Single mutations in a minibinder against a bacterial MaoC/PaaZ C-terminal domain-containing protein

Target sequence: MLSPSEKKPSVGEALQPLDAGRIARSTLAFFGPASGDYHPIHLDIDVARSAGCDDVFAHGMLSMAYLARVLTNWVDQRQIRTLRGRFTAVTPIFGRPICSAVVTQISESSDGEQIATLELTTQLEDGTQTIFGSATVAI

Starting binder sequence: MRRRALFLVENPRTGEVTVRDATIDEEDGTVDVTLEEFAEADDVAREAVELARRFRDAVVIRVVEEED

Co-folded model of the target and the binder:
Amino acid sequence: MLSPSEKKPSVGEALQPLDAGRIARSTLAFFGPASGDYHPIHLDIDVARSAGCDDVFAHGMLSMAYLARVLTNWVDQRQIRTLRGRFTAVTPIFGRPICSAVVTQISESSDGEQIATLELTTQLEDGTQTIFGSATVAI
Amino acid sequence: MRRRALFLVENPRTGEVTVRDATIDEEDGTVDVTLEEFAEADDVAREAVELARRFRDAVVIRVVEEED
């Protein structure tokens, strides 16, 4: 498992996972103004229920930000090039996301820059996968 | 759909905040974030980081309006 001080990875090495902690209602209340995403489906249970959900759920960009923290715990953000996520389930209120990353490829760009490609996943504490994604990072 | 964003990161050891322009492409349940050039942190970015600190979040992705 790669530590924050190790910046020369090999294919197959895993980064330190991120335990994002349990999402509280106040988490979403402050993420709205922080991100500029004020959509009431994330804050107002009546709105979430009218859309067919049991309760509010996390903003997509909050979930993407947690994935990004796996990378920023490893490298300086100046090295991150792309971050991609496909949402495969909602992240519910009170869920506890666990984010993981594995190096799947090391390549060289046309400019001679070494690039690590990573496979990313987010799973809730109960094992439900919510995001499958990838990232590219200069190393 | 393509939108502009700010990618805000607080270094957890130093408290330094860095800001990058980003392009977000959302399609069919997939979000693709491309990180572009560094930008100067303005009052909006600093406010966003301050709010995120309430939950010890070190990263914020803040989507901006397409036409500003």

The site comprised a target strand (R81 to F87) and neighboring helical surfaces, including target F30, A34, M61, M64 and Q77. The third strand of the 68-residue binder paired with the target strand through backbone hydrogen bonds, while its other strands and its helix covered the helical surfaces. All structures and outcomes were computed, and none was tested experimentally.

Each step introduced one mutation into the parent, the best design at that point, and only predicted improvements were carried forward. Residues below belong to the binder unless marked as the target's.

The first step was L35M, in the third strand, where leucine touched target I80 and shared a backbone hydrogen bond with target R81. The variant showed neither gain nor loss in predicted binding. Methionine kept both interactions and also leaned against target R81, apparently serving as an equivalent nonpolar side chain.

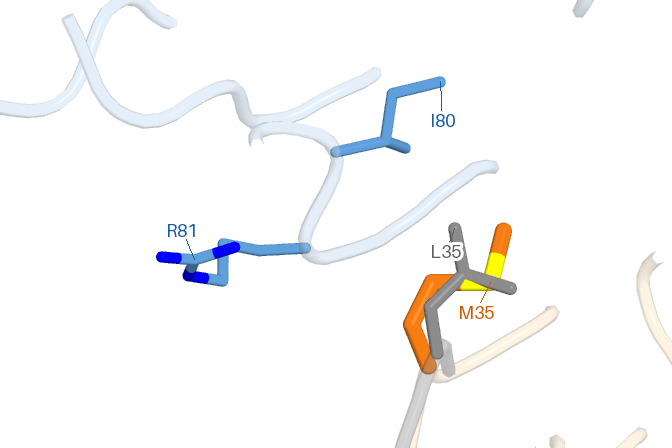
L35M beside target I80 and R81, with the old side chain gray, the new one orange and target residues blue. Here and below, any dashes link polar atoms that lie close in one sampled model; some don't hold up in repeat predictions, and the text doesn't count them.

A58L changed a loop alanine that grazed target R69. It seemed inconsequential for predicted binding. Leucine made similarly faint contact, suggesting that its extra carbons found little target surface to cover.

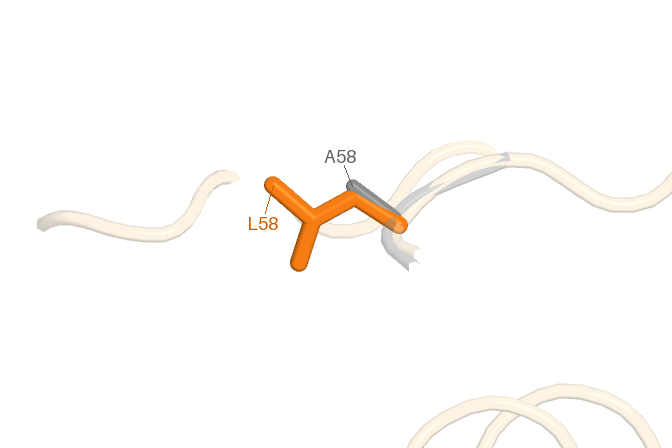
The A58L mutation in a binder loop.

I61T altered a fourth-strand residue resting against target M61 and M64. Its introduction gave looser predicted binding. Threonine retained target M61 but lost M64, and contacts shifted elsewhere. A smaller, polar side chain probably suited this methionine patch poorly.

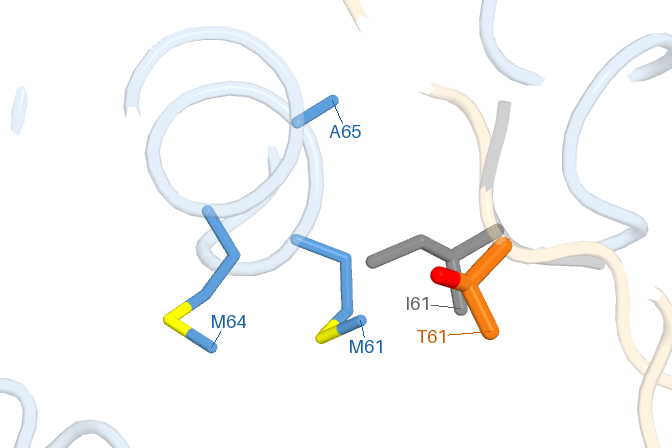
I61T with target M61, M64 and A65.

V9R replaced a first-strand valine in contact with target T72 and Q77. Here the mutation raised predicted binding, and the variant became the parent. Arginine kept both partners; elsewhere, F38 gained contact with target Q77 and V60 with target S35, while F7 and T18 lost contacts with target Q77. A long, polar-tipped side chain may suit these polar neighbors, although no new hydrogen bond explained the gain.

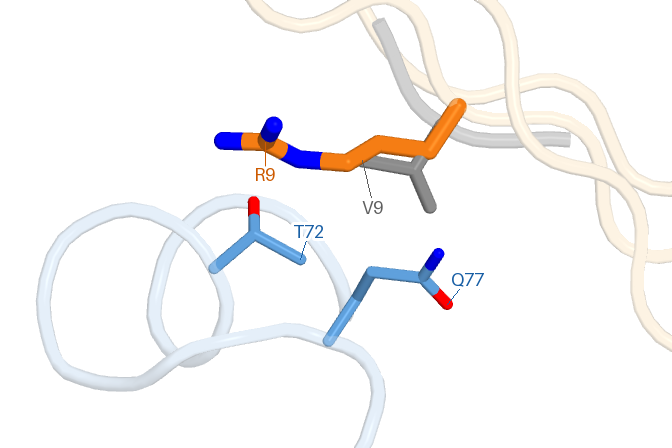
V9R with target T72 and Q77.

R20Y replaced a second-strand arginine that hydrogen-bonded to the backbone of target Q77 and I80, near the like-charged target R81. The binder ended up with worse predicted binding. Tyrosine lay against target Q77 and R78 without those bonds, and F38 lost its contacts there. The bonds were probably worth more than any relief of charge repulsion.

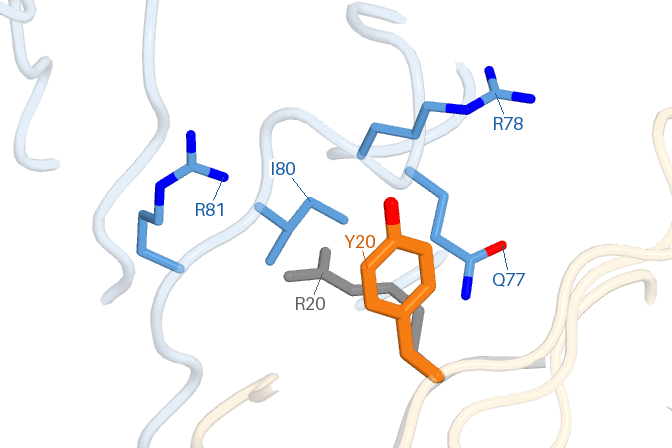
R20Y with target Q77, R78, I80 and R81.

L35R returned to the leucine beside target I80 and R81. The variant was predicted to bind far worse and was dropped. No reliable bound arrangement emerged, leaving no contacts to interpret. A positive charge may be poorly tolerated against nonpolar target I80, near target R78 and R81.

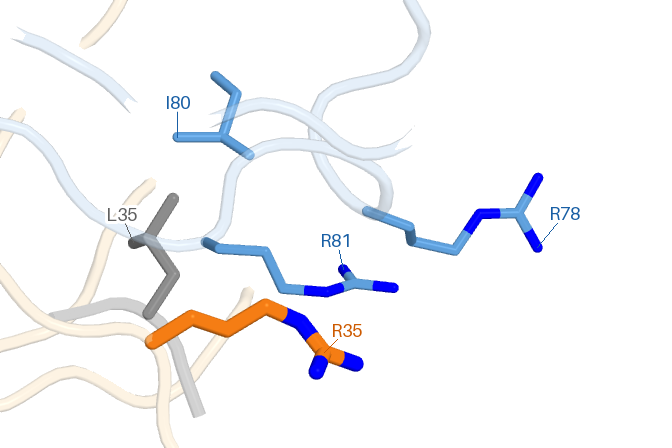
L35R with target R78, I80 and R81.

V33W changed a third-strand valine that touched target L83 and paired with its backbone. In the parent, it appeared strongly unfavorable to predicted binding. The complex could not be modelled with confidence; plausibly, the bulky indole did not fit where the strands met.

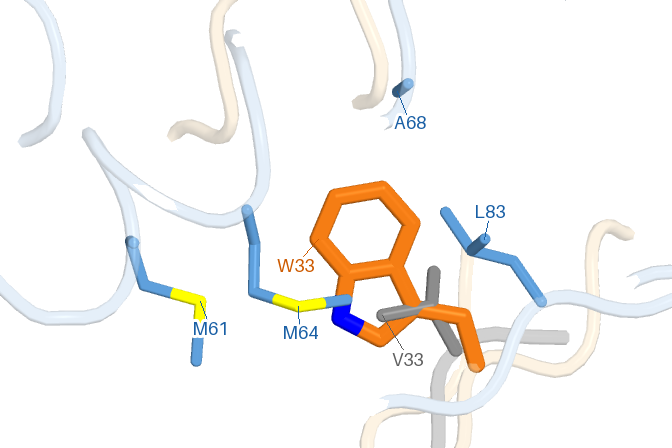
V33W with target M61, M64, A68 and L83.

I24V shortened a second-strand side chain lying against target M61. With it introduced, predicted binding held steady. Valine only brushed the methionine, so close contact at this position seemed dispensable.

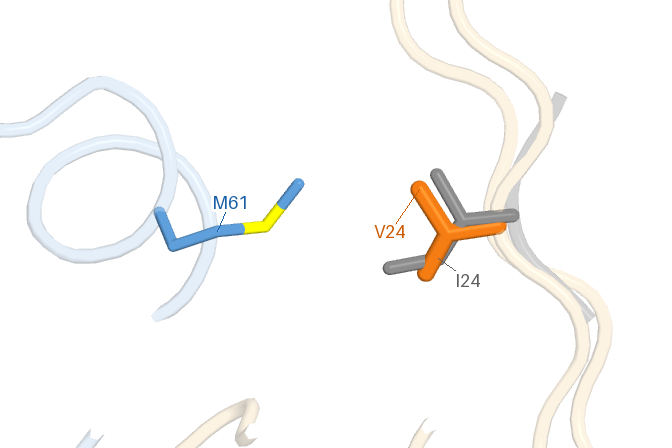
I24V with target M61.

A48W enlarged a helix residue facing target A34. Here the mutation lowered predicted binding. Tryptophan touched target P33 instead, suggesting that the ring could not occupy the close approach that alanine allowed.

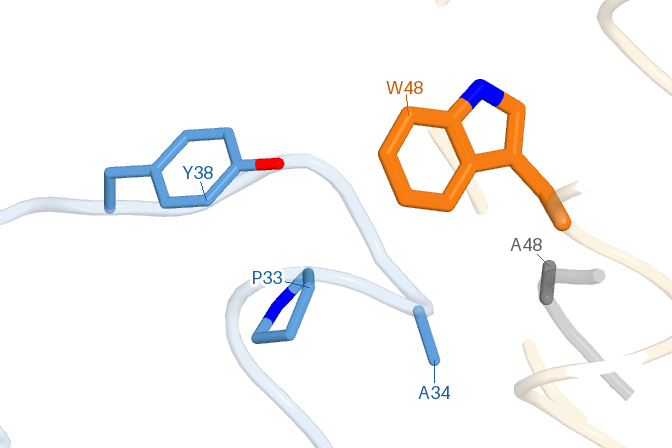
A48W with target P33, A34 and Y38.

R62N replaced a fourth-strand arginine that hydrogen-bonded to the backbone of target P33 and A34 and touched target S35. Predicted binding ended up far worse. Asparagine kept the interactions with target A34 and S35 but lost the bond to target P33. New hydrogen bonds from R9 to target T72 and from V63 to target S35 did not compensate. Arginine's reach and charge probably suited the backbone carbonyls at this end of the target helix.

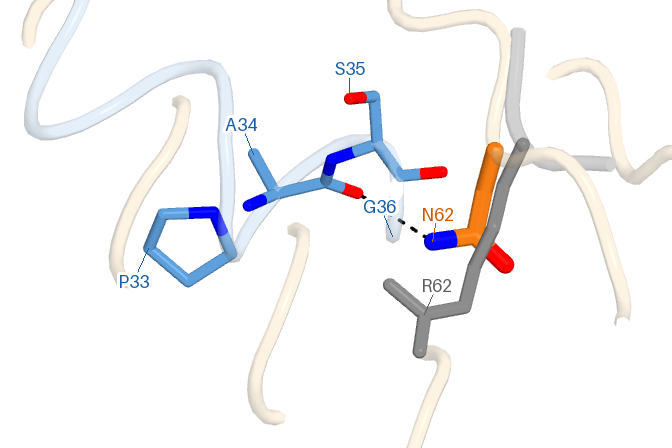
R62N with target P33, A34, S35 and G36.

V60F altered a fourth-strand valine set against target A34 and S35. The variant was discarded, with much weaker predicted binding. Phenylalanine met target F31 instead, while V59 lost target A65, I61 lost target M64 and L51 lost target F30. The ring likely pried apart the surrounding interface.

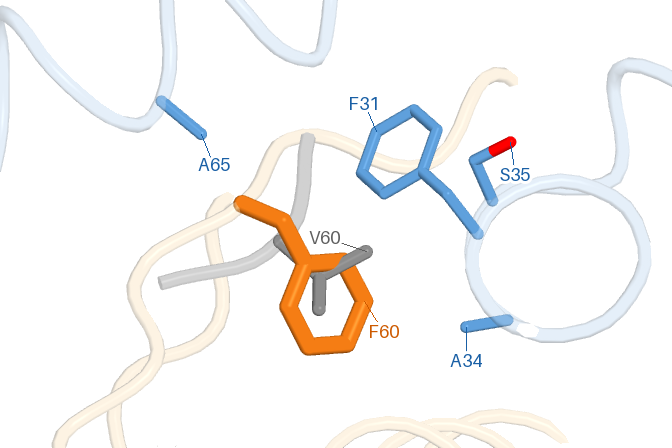
V60F with target F31, A34, S35 and A65.

R56Q removed the charge of a loop residue in marginal contact with target R69. It appeared to make no difference to predicted binding. Glutamine remained just as peripheral, implying that repulsion between the arginines had mattered little.

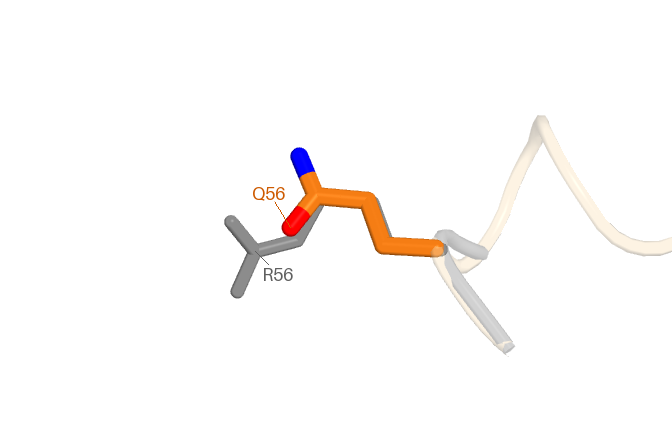
The R56Q mutation in a binder loop.

F38K replaced a loop phenylalanine lying against target Q77 and R78. Introducing it loosened predicted binding. Lysine made no persistent target contact, presumably because it lacked the ring's broad surface and carried the same charge as target R78.

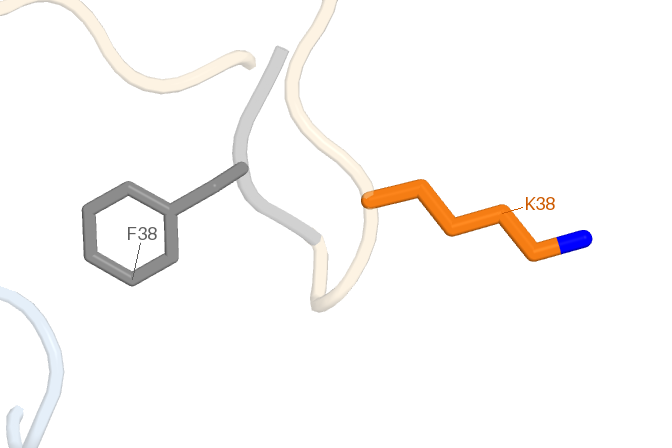
F38K, with the parent superimposed on the variant's pose.

L35H put a polar ring in place of the leucine adjoining target I80 and R81. Here predicted binding fell sharply. Histidine preserved both the side-chain contact and the backbone bond, although R9, L51 and V60 lost contacts elsewhere. The local contacts did not explain so large a loss, but the methionine and arginine results also pointed to a nonpolar preference.

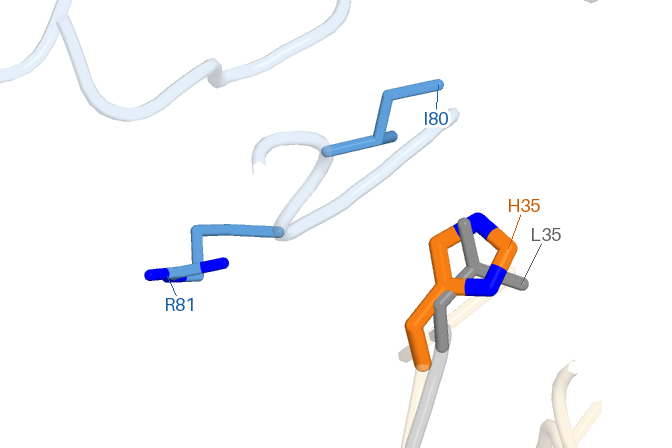
L35H with target I80 and R81.

A48L revisited the helix alanine opposite target A34. The resulting binder was predicted to bind worse. Leucine still touched target A34, but V60 lost target S35. As with tryptophan, added bulk probably hindered close approach of the helices.

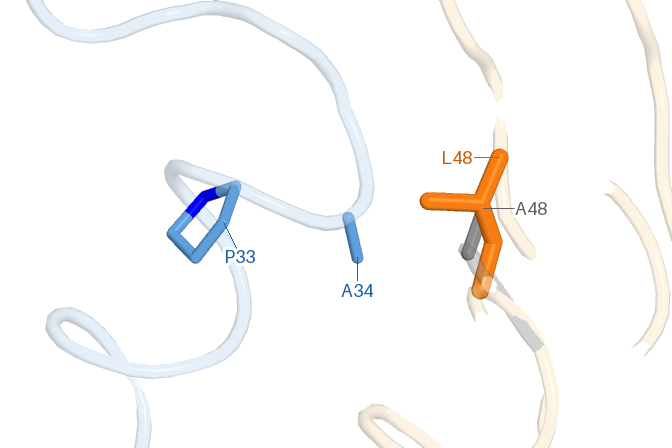
A48L with target P33 and A34.

V33I added one carbon to the valine paired with target L83. The variant was predicted to bind better and was kept, making V9R+V33I the parent. Isoleucine preserved the interactions with target L83 and also reached target M64. Elsewhere, I61 gained target A65, and R56 gained a backbone hydrogen bond with target R69. The extra carbon likely filled a nonpolar space too small for tryptophan.

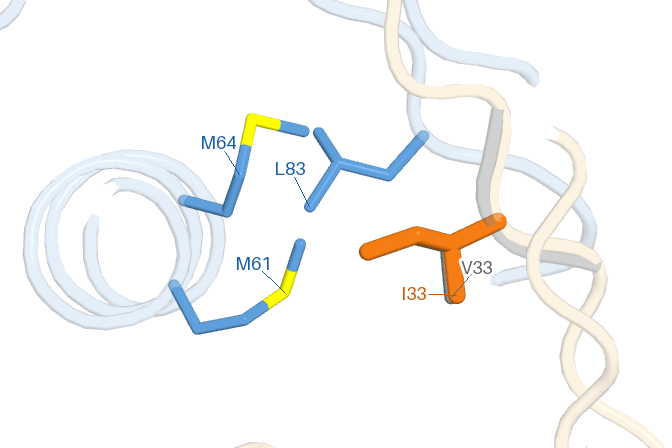
V33I with target M61, M64 and L83.

I61F replaced the isoleucine now touching target M61, M64 and A65. In this parent, it seemed unfavorable to predicted binding. Phenylalanine kept those partners and added target A68 and L83, but V31 lost target M61. The ring may have crowded its neighbors; taken with the threonine result, this suggested that fit mattered more than breadth of contact.

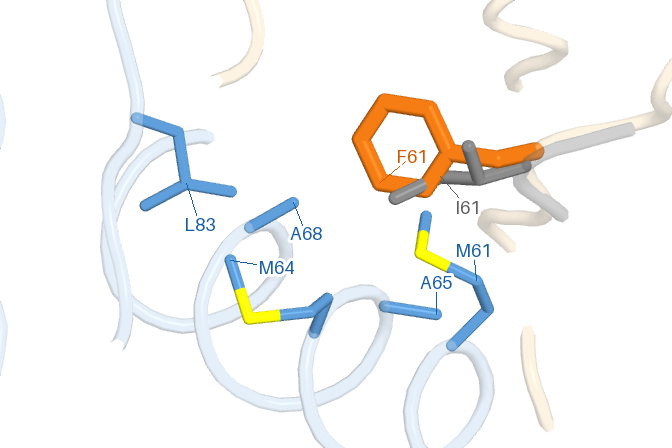
I61F with target M61, M64, A65, A68 and L83.

E10Y changed a first-strand glutamate with no lasting target contact. Its introduction weakened predicted binding. Tyrosine likewise found no consistent partner, and V59 gained contact with target A68, leaving the decline unexplained.

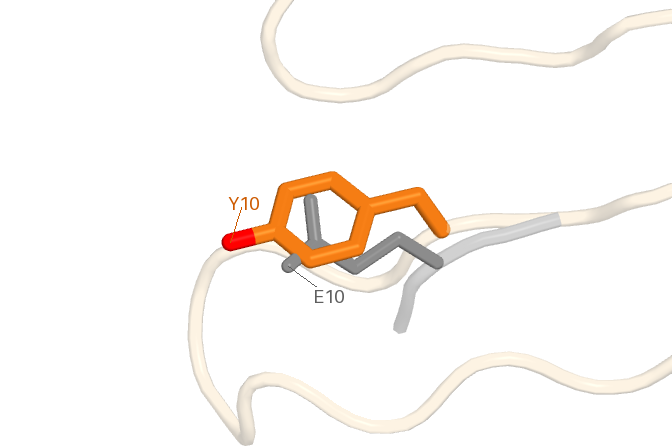
The E10Y mutation in the binder's first strand.

E37Y changed a third-strand glutamate that also lacked a stable target partner. Here the mutation greatly lowered predicted binding. Tyrosine did not engage the target, while F38 lost target Q77, V60 lost target S35, and F7, T18 and R20 gained contacts with target Q77. An indirect shift in the binder's seating was possible, but the cause remained unclear.

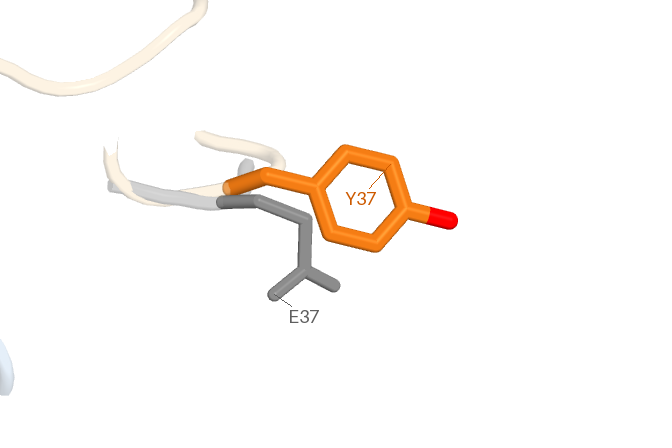
The E37Y mutation in the binder's third strand.

The best design overall was V9R+V33I, which had a confidently modelled interface and was predicted to bind far better than the starting binder.

Final binder sequence: MRRRALFLRENPRTGEVTVRDATIDEEDGTVDITLEEFAEADDVAREAVELARRFRDAVVIRVVEEED

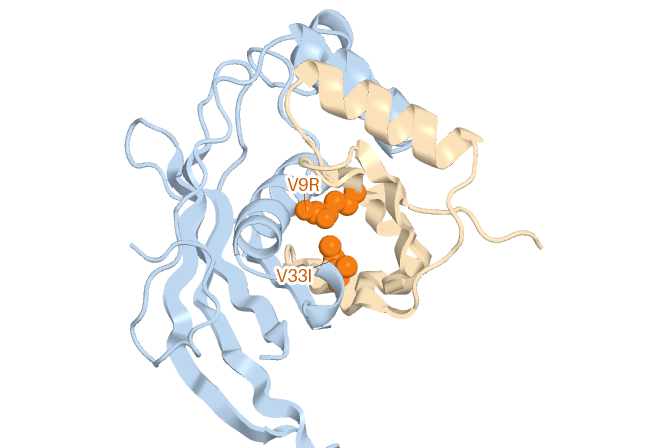
The final complex, with the target pale blue, the binder pale orange and the side chains of R9 and I33 as orange spheres.

Overall, the predictions favored a binder that paired G29, V31, I33 and L35 with the backbone of the target strand and covered the patch around target M61, M64 and L83 with closely fitting aliphatic side chains. Isoleucine was the best residue tried at both 33 and 61, and position 35 accepted leucine or methionine. Against the target helix around A34, the predictions favored a small alanine at 48, a compact valine at 60 and an arginine at 62 to reach the backbone. Around target Q77, they favored arginine at 9, a hydrogen-bonding arginine at 20 and phenylalanine at 38. Positions 24, 56 and 58 tolerated the mutations tried.

The predictions disfavored aromatic bulk at 33, 60 and 61, enlargement of 48, polar or charged replacements at 35, 38 and 61, and loss of the arginines at 20 and 62. They also disfavored tyrosine at 10 and 37, even though neither position held a steady contact with the target.